Editing a nanobody against a bacterial YdhG-like protein

The target is a bacterial YdhG-like domain-containing protein: MSESTSFDVLVDKYISQFPSDVQVKLQSLRQIISNSAPNAVEKISYKMPTYAEHGNLVHFAAYSKHIGFYPGASGIEAFKEELSRYKGAKGSVQFPLDQPLPEELIRRIVEFRVRANVEKSREKKRKK

The starting binder is a nanobody (VHH): QLQLVESGGGLVQPGGSLRLSCEASGFTFSSYLTGWYRQAPGKQRELVAYITRSGSTAYADSVKGRFTISRDNAKNTVYLQMNSLRPEDTAIYYCAKRSRSREGGYITYWGKGTPVTVSS

The predicted pose of the binder on its target:
């Protein structure tokens, strides 16, 4: 049998399909997320690297000219003014590949998503 | 505890070369990625090169063709050979290793950095 199906290997395999400079940017984003959510589980969902802690937090994917970052609708809404300089949709934002990643903004978005998931989990327990 | 110690930084003229070393010690689960990062004054820290557990390498556009990452597993050491250095390569260079935590997430271990100055 090959090495086990650990998600770190699967995320590296996902990243390895892109040009070298894109791979470096994706690994940078991966690290920003992991530092911001140190207890999150890293996995593959929807064919994208995915981070979960009491439910899904964020996903990311690379495209030809940008990285798609998917903090979900609540993440986009909570940071909509700071994200207004980027192209986006209801649950996603595009970070152009020709610009530095907004590390501090990404950190704050991920931390917000962690807090939201933890609070939602606590509310469910109180209502039971 | 995993510890990372960088060495090999210093002052060099443009066009020169340096070889950085990152020696790992302490307990290590199989790290799946070792990377070199740099941070210039007033700039974000950026990943410039990495090597995976399987030996695959990748480089940022800004250093491609000039920098080479390599590994000596017997010495638990990862190297960054930096050739054709430019003033814009001036930064503190950090080694980092990524490992998976027991809970399924992952942890990044950082060295303290080694300064590199490229100046005429």

The site is mostly helical. It includes the target's acidic Asp8 and Asp12, a largely polar stretch from Ser20 to Asn35, and a loop leading into a strand at Val41 and Glu42. Numbering is sequential along each chain, with no antibody scheme applied.

All complexes here are modeled, so structures and binding outcomes are predictions rather than measurements. Each mutant is made from the incumbent, the best design so far, and compared with it.

The first mutant is L33I+A58Y. The binder's Leu33, in CDR1, rests on target Gln27, and its Ala58, in CDR2, lies against target Ser20 and Gln23. Per the prediction, the pair appears to compromise binding severely, so the starting design stays. No reliable pose emerges. Tyrosine may be too bulky at 58, but the two edits cannot be separated.

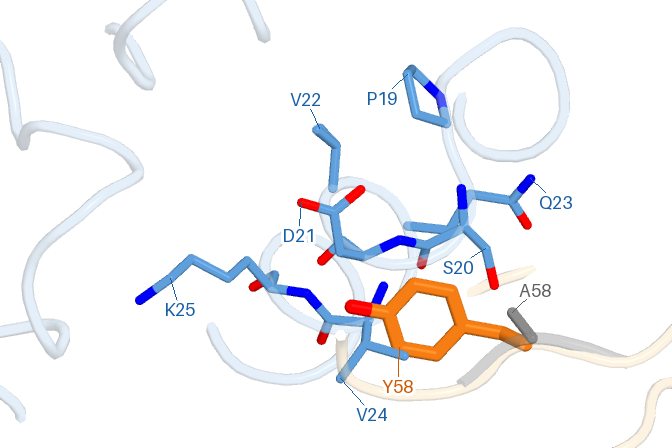
A58Y laid onto the earlier pose near target Ser20 and Gln23, with the old side chain gray, the new one orange and target residues blue. Only one of the repeated predictions is pictured each time, with dashes for its possible hydrogen bonds; the text follows the consensus of the predictions, so the two can differ.

L33W+T108H replaces the binder's Leu33, on target Gln27, and its CDR3 residue Thr108, on target Gln31. The change seems to help predicted binding, and this mutant becomes the incumbent. Trp33 and His108 keep the same partners, while binder Leu47 loses touch with Gln27. Flat rings may cover the glutamines better, though either edit could be responsible.

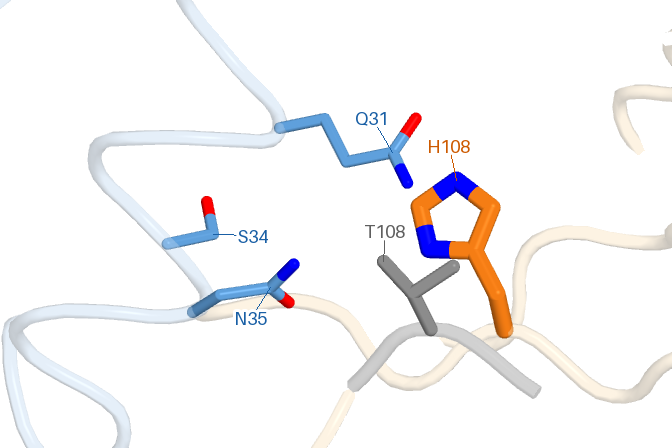
T108H beside target Gln31, Ser34 and Asn35.

Y106E alters a CDR3 tyrosine that contacts target Asp8 and hydrogen-bonds to Arg30 and Glu42. With it in place, predicted binding is weaker than for the incumbent, so the edit is dropped. Glu106 makes a salt bridge to target Arg30 and a hydrogen bond to Ser34, but sits close to Glu42. Repulsion between the acids and loss of the ring's packing probably outweigh the new bonds.

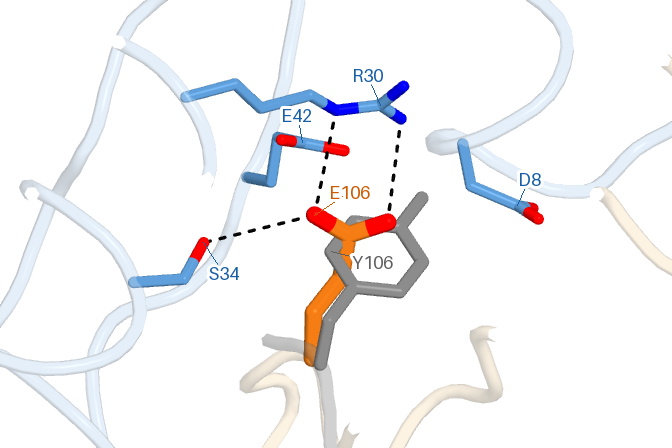
Y106E among target Asp8, Arg30, Ser34 and Glu42.

R98T+R100G replaces two CDR3 arginines. Arg98 forms a salt bridge with target Asp12 and a hydrogen bond with Gln27, close to the like-charged Arg30. Binder Arg100 pairs with target Asp8 and hydrogen-bonds to Ser6. In the model, the edits appear to weaken binding greatly and are discarded. There is no dependable pose, but losing both salt bridges is a plausible cause.

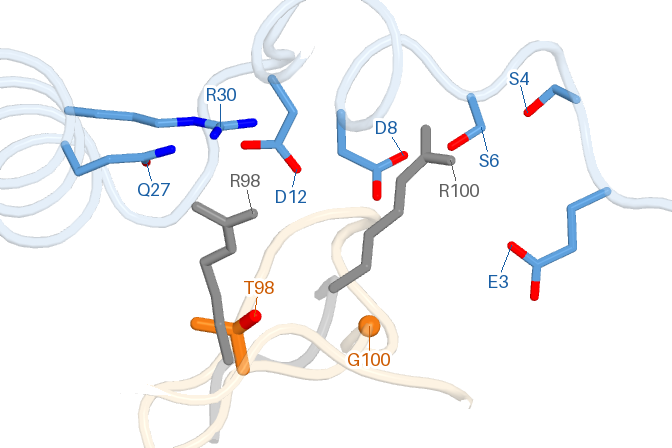
R98T+R100G laid onto the earlier pose near target Asp8, Asp12 and Gln27.

R98Y+S101D changes the same partner of target Asp12, along with binder Ser101, which only grazes target Pro38. The change seems to hurt predicted binding badly and is not kept. The complex is too uncertain to read, although removing a positive charge and adding a negative one may suit the target's acidic residues poorly.

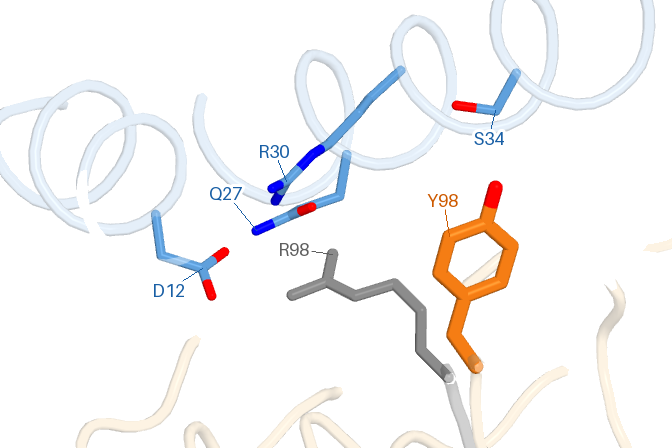
R98Y laid onto the earlier pose near target Asp12, Gln27 and Arg30.

R53S+R100L replaces the binder's Arg53, in CDR2, and Arg100, both salt-bridged to target Asp8. With these in place, computed binding is far weaker than for the incumbent, which stays. The model finds no trustworthy placement. Leaving Asp8 without either partner may be the cost.

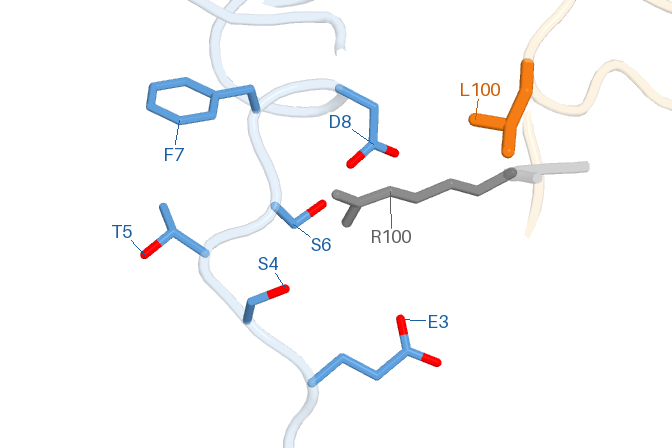
R100L laid onto the earlier pose near target Ser6 and Asp8.

R98I changes only the arginine that reaches target Asp12 and Gln27. By the calculation, it appears to impair binding severely and is rejected. The pose is again unresolved, but this time the loss traces to one position. Isoleucine can supply neither the salt bridge nor the side-chain hydrogen bond, which likely explains it.

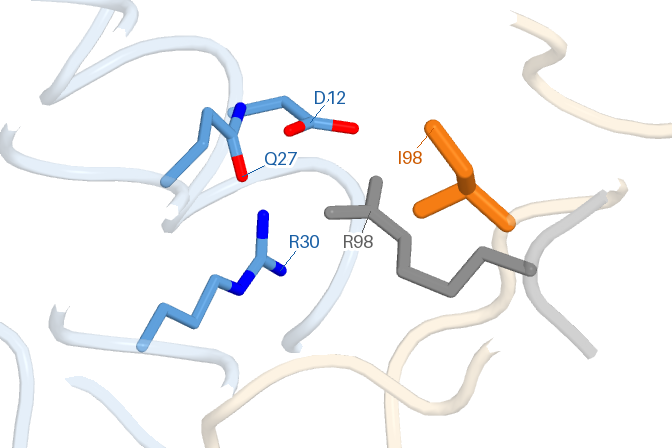
R98I laid onto the earlier pose near target Asp12, Gln27 and Arg30.

R100H changes only the arginine bonded to target Ser6 and Asp8. The change seems to do essentially nothing to predicted binding, so the incumbent stands. His100 lies against Asp8 without either bond. This salt bridge looks dispensable, perhaps because binder Arg53 also pairs with Asp8.

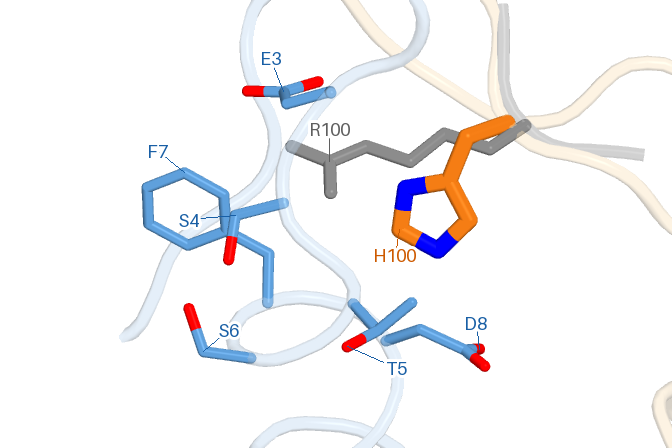
R100H beside target Ser6, Phe7 and Asp8.

G105R+Y106L edits neighbors in CDR3. Gly105 shares a backbone hydrogen bond with target Ala40, and Tyr106 meets target Asp8, Arg30 and Glu42. With both in place, predicted binding is stronger than for the incumbent, and both are carried forward. Arg105 rests on target Asn39, and Leu106 fits against target Arg30, Ser34 and Glu42. Binder Arg100 now bonds to the side chain and backbone of Glu42, near Arg30, while binder Tyr37 loses its hydrogen bond to target Gln31. The loop may sit better overall, though neither edit can be credited alone.

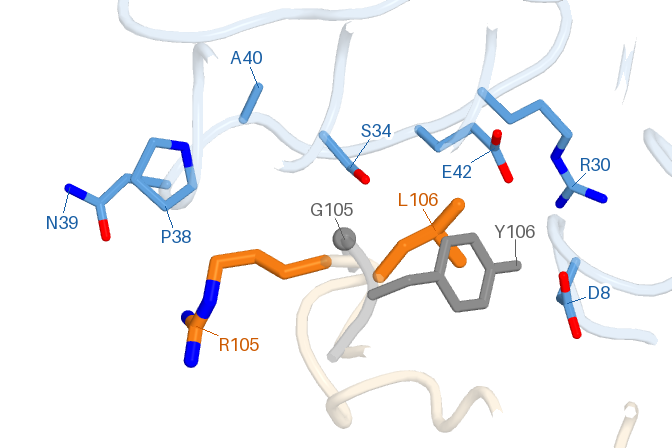
G105R+Y106L near target Arg30, Ser34, Asn39 and Glu42.

Y50N+A58L falls in CDR2. Tyr50 lies across target Gln23, Val24 and Gln27 and hydrogen-bonds to Gln23, while Ala58 touches target Ser20. The modeling suggests that the pair compromises binding heavily, and it is set aside. The nanobody adopts a different pose, with Leu58 on target Gln31 and Asn50 just brushing Gln31 and Asn35. Losing the ring, crowding position 58, or both may undo the original fit.

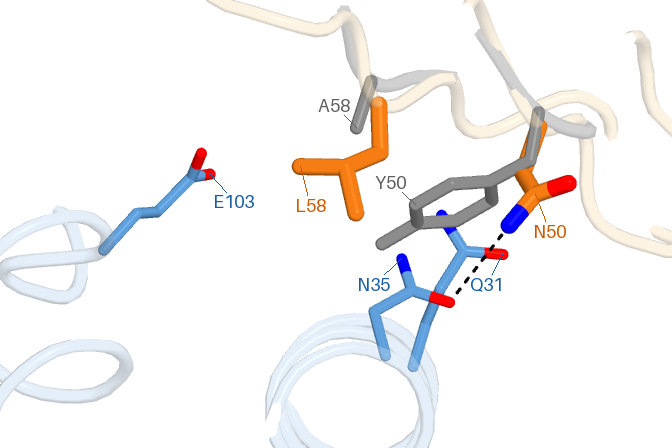
Y50N+A58L near target Gln31 and Asn35, with the old binder laid onto the new pose.

L106G removes the side chain lying against target Arg30, Ser34 and Glu42. The change seems to hurt modeled binding, so leucine stays. Gly106 makes no lasting contact. New interactions elsewhere, including binder Thr52 on target Asp12 and a renewed salt bridge from binder Arg53 to target Asp8, apparently cannot offset the lost packing and what may be a floppier loop.

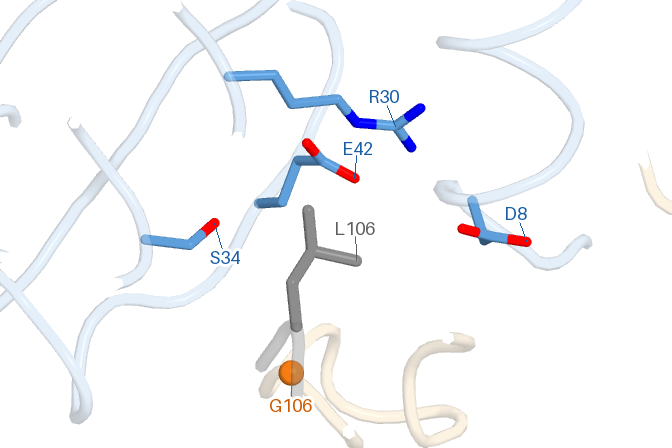
L106G near target Arg30, Ser34 and Glu42.

A58V+R98Y enlarges the alanine on target Ser20 and replaces the arginine bonded to target Asp12 and Gln27. With the pair in place, expected binding is far weaker than for the incumbent, and it is dropped. No convincing pose results. Given R98I, losing the arginine could be enough, leaving valine's effect unknown.

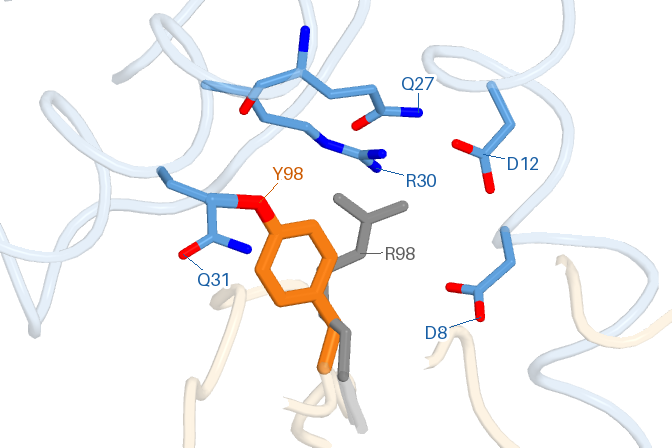
R98Y near target Asp12, Gln27, Arg30 and Gln31.

R100T shortens the arginine that now pairs with target Glu42 while lying near the positive Arg30. Per the prediction, it appears to boost binding, and it joins the incumbent. Thr100 nestles against target Asp8 and hydrogen-bonds to it. A small hydroxyl-bearing side chain probably satisfies that acid without being repelled by Arg30.

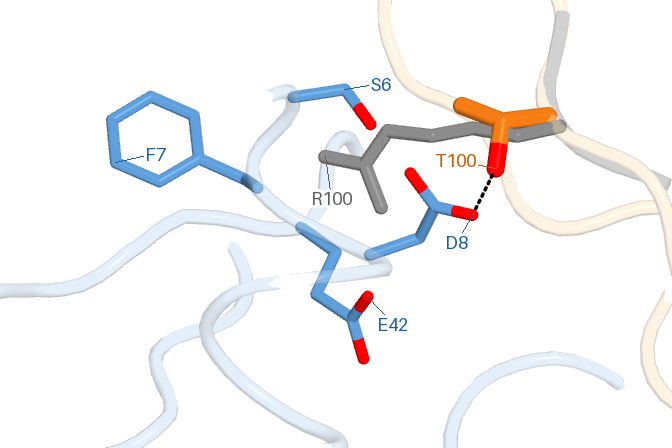
R100T near target Ser6, Asp8 and Glu42.

T52A+T100L replaces two binder threonines: Thr52 in CDR2, which scarcely reaches target Asp12, and Thr100, bonded to target Asp8. The change seems to hurt computed binding, and both threonines stay. Ala52 has no stable contact, and Leu100 touches Asp8 without a hydrogen bond. In the framework, Tyr37 regains target Gln31 and Asp61 stops packing against target Asp21. The missing bond to Asp8 is a likely cost, though T52A may contribute.

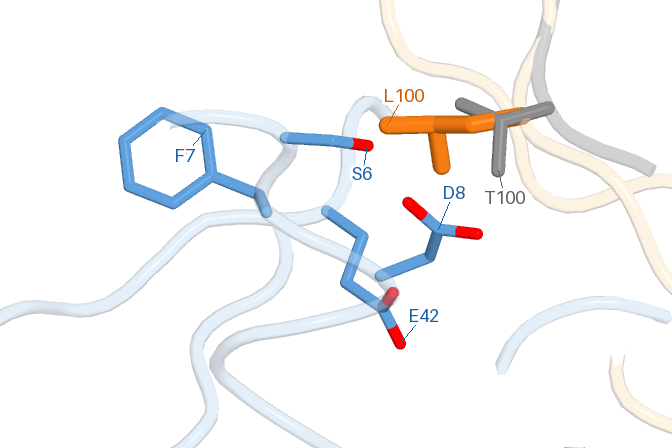
T100L near target Ser6, Asp8 and Glu42.

Y50D substitutes an acid for the ring spanning target Gln23, Val24 and Gln27. With it in place, predicted binding is far weaker than for the incumbent, so tyrosine is retained. The model cannot place this mutant with confidence. Aspartate, like asparagine, is probably too short and polar to cover this patch of helix.

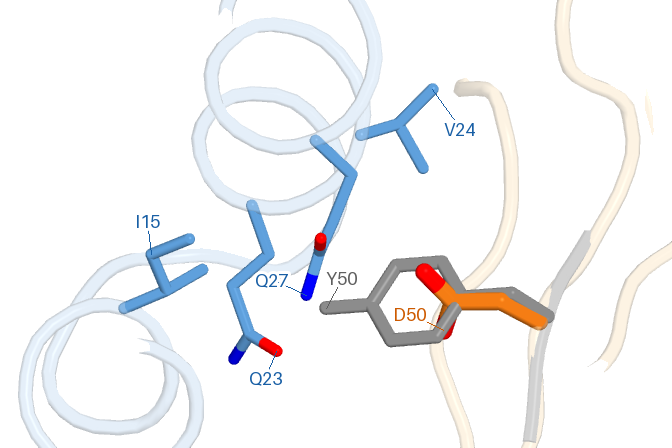
Y50D laid onto the earlier pose near target Gln23, Val24 and Gln27.

R98F puts a nonpolar ring where arginine bonds to target Asp12 and Gln27. In the model, it appears to undermine binding severely and is discarded. Phe98 leans on target Gln31 instead and makes neither bond, supporting the inference that packing cannot replace the polar contacts here.

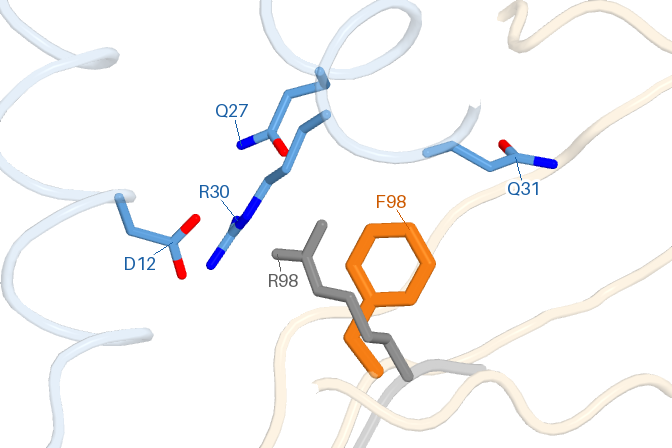
R98F among target Asp12, Gln27, Arg30 and Gln31.

W33N+E103M changes the binder's Trp33, on target Gln27, and its CDR3 residue Glu103, in faint contact with target Val41. The change seems to hurt predicted binding greatly and is not adopted. There is no reliable pose to inspect. Loss of the tryptophan's broad surface is the likelier cause, but the edits are not tested apart.

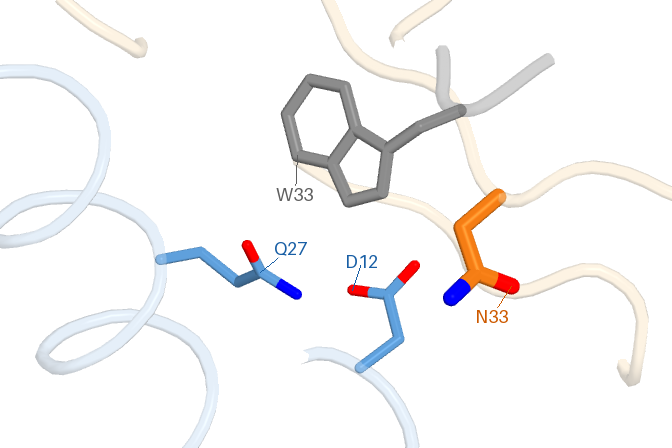
W33N near target Asp12 and Gln27.

The best design overall carries L33W+R100T+G105R+Y106L+T108H. It is predicted to bind far better than the start, with a confidently modeled interface.

Its sequence is: QLQLVESGGGLVQPGGSLRLSCEASGFTFSSYWTGWYRQAPGKQRELVAYITRSGSTAYADSVKGRFTISRDNAKNTVYLQMNSLRPEDTAIYYCAKRSTSREGRLIHYWGKGTPVTVSS

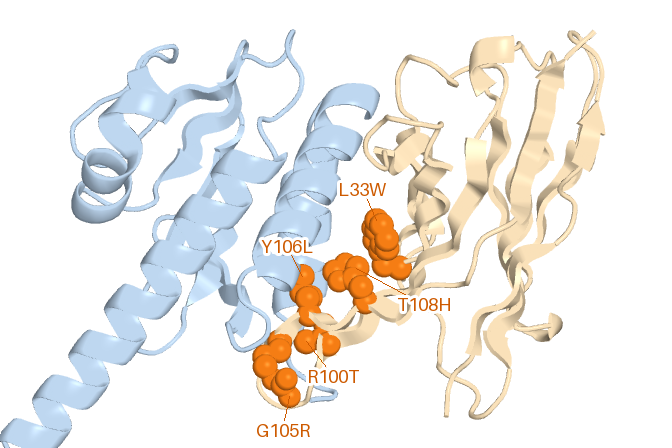
The final complex, with the target pale blue, the binder pale orange and side chains that differ from the start as orange spheres.

Against this target, the predictions favor arginine at binder position 98, reaching target Asp12 and Gln27, and tyrosine at 50, covering target Gln23, Val24 and Gln27. Single edits at either position bring large predicted losses. At target Asp8, the favored arrangement is a salt bridge from binder Arg53 with a short, neutral hydrogen-bond donor, threonine, at 100.

Around these, the predictions favor packing. Leucine at 106 lies against target Ser34 and Glu42, accompanied by binder Arg105 on target Asn39, and rings at 33 and 108 cover target Gln27 and Gln31. Each of those pairs earns its gain jointly. The binder's framework Leu47 and Trp110 add contact with the helix, and the backbones of its Tyr59 and Gly104 hydrogen-bond to target Ser20 and Glu42, respectively.

The predictions argue against uncharged replacements at 98, short polar residues at 50, and glycine or an acid at 106. Larger residues at 58, asparagine at 33 and leucine at 100 also look unfavorable, though that evidence comes only from combined edits.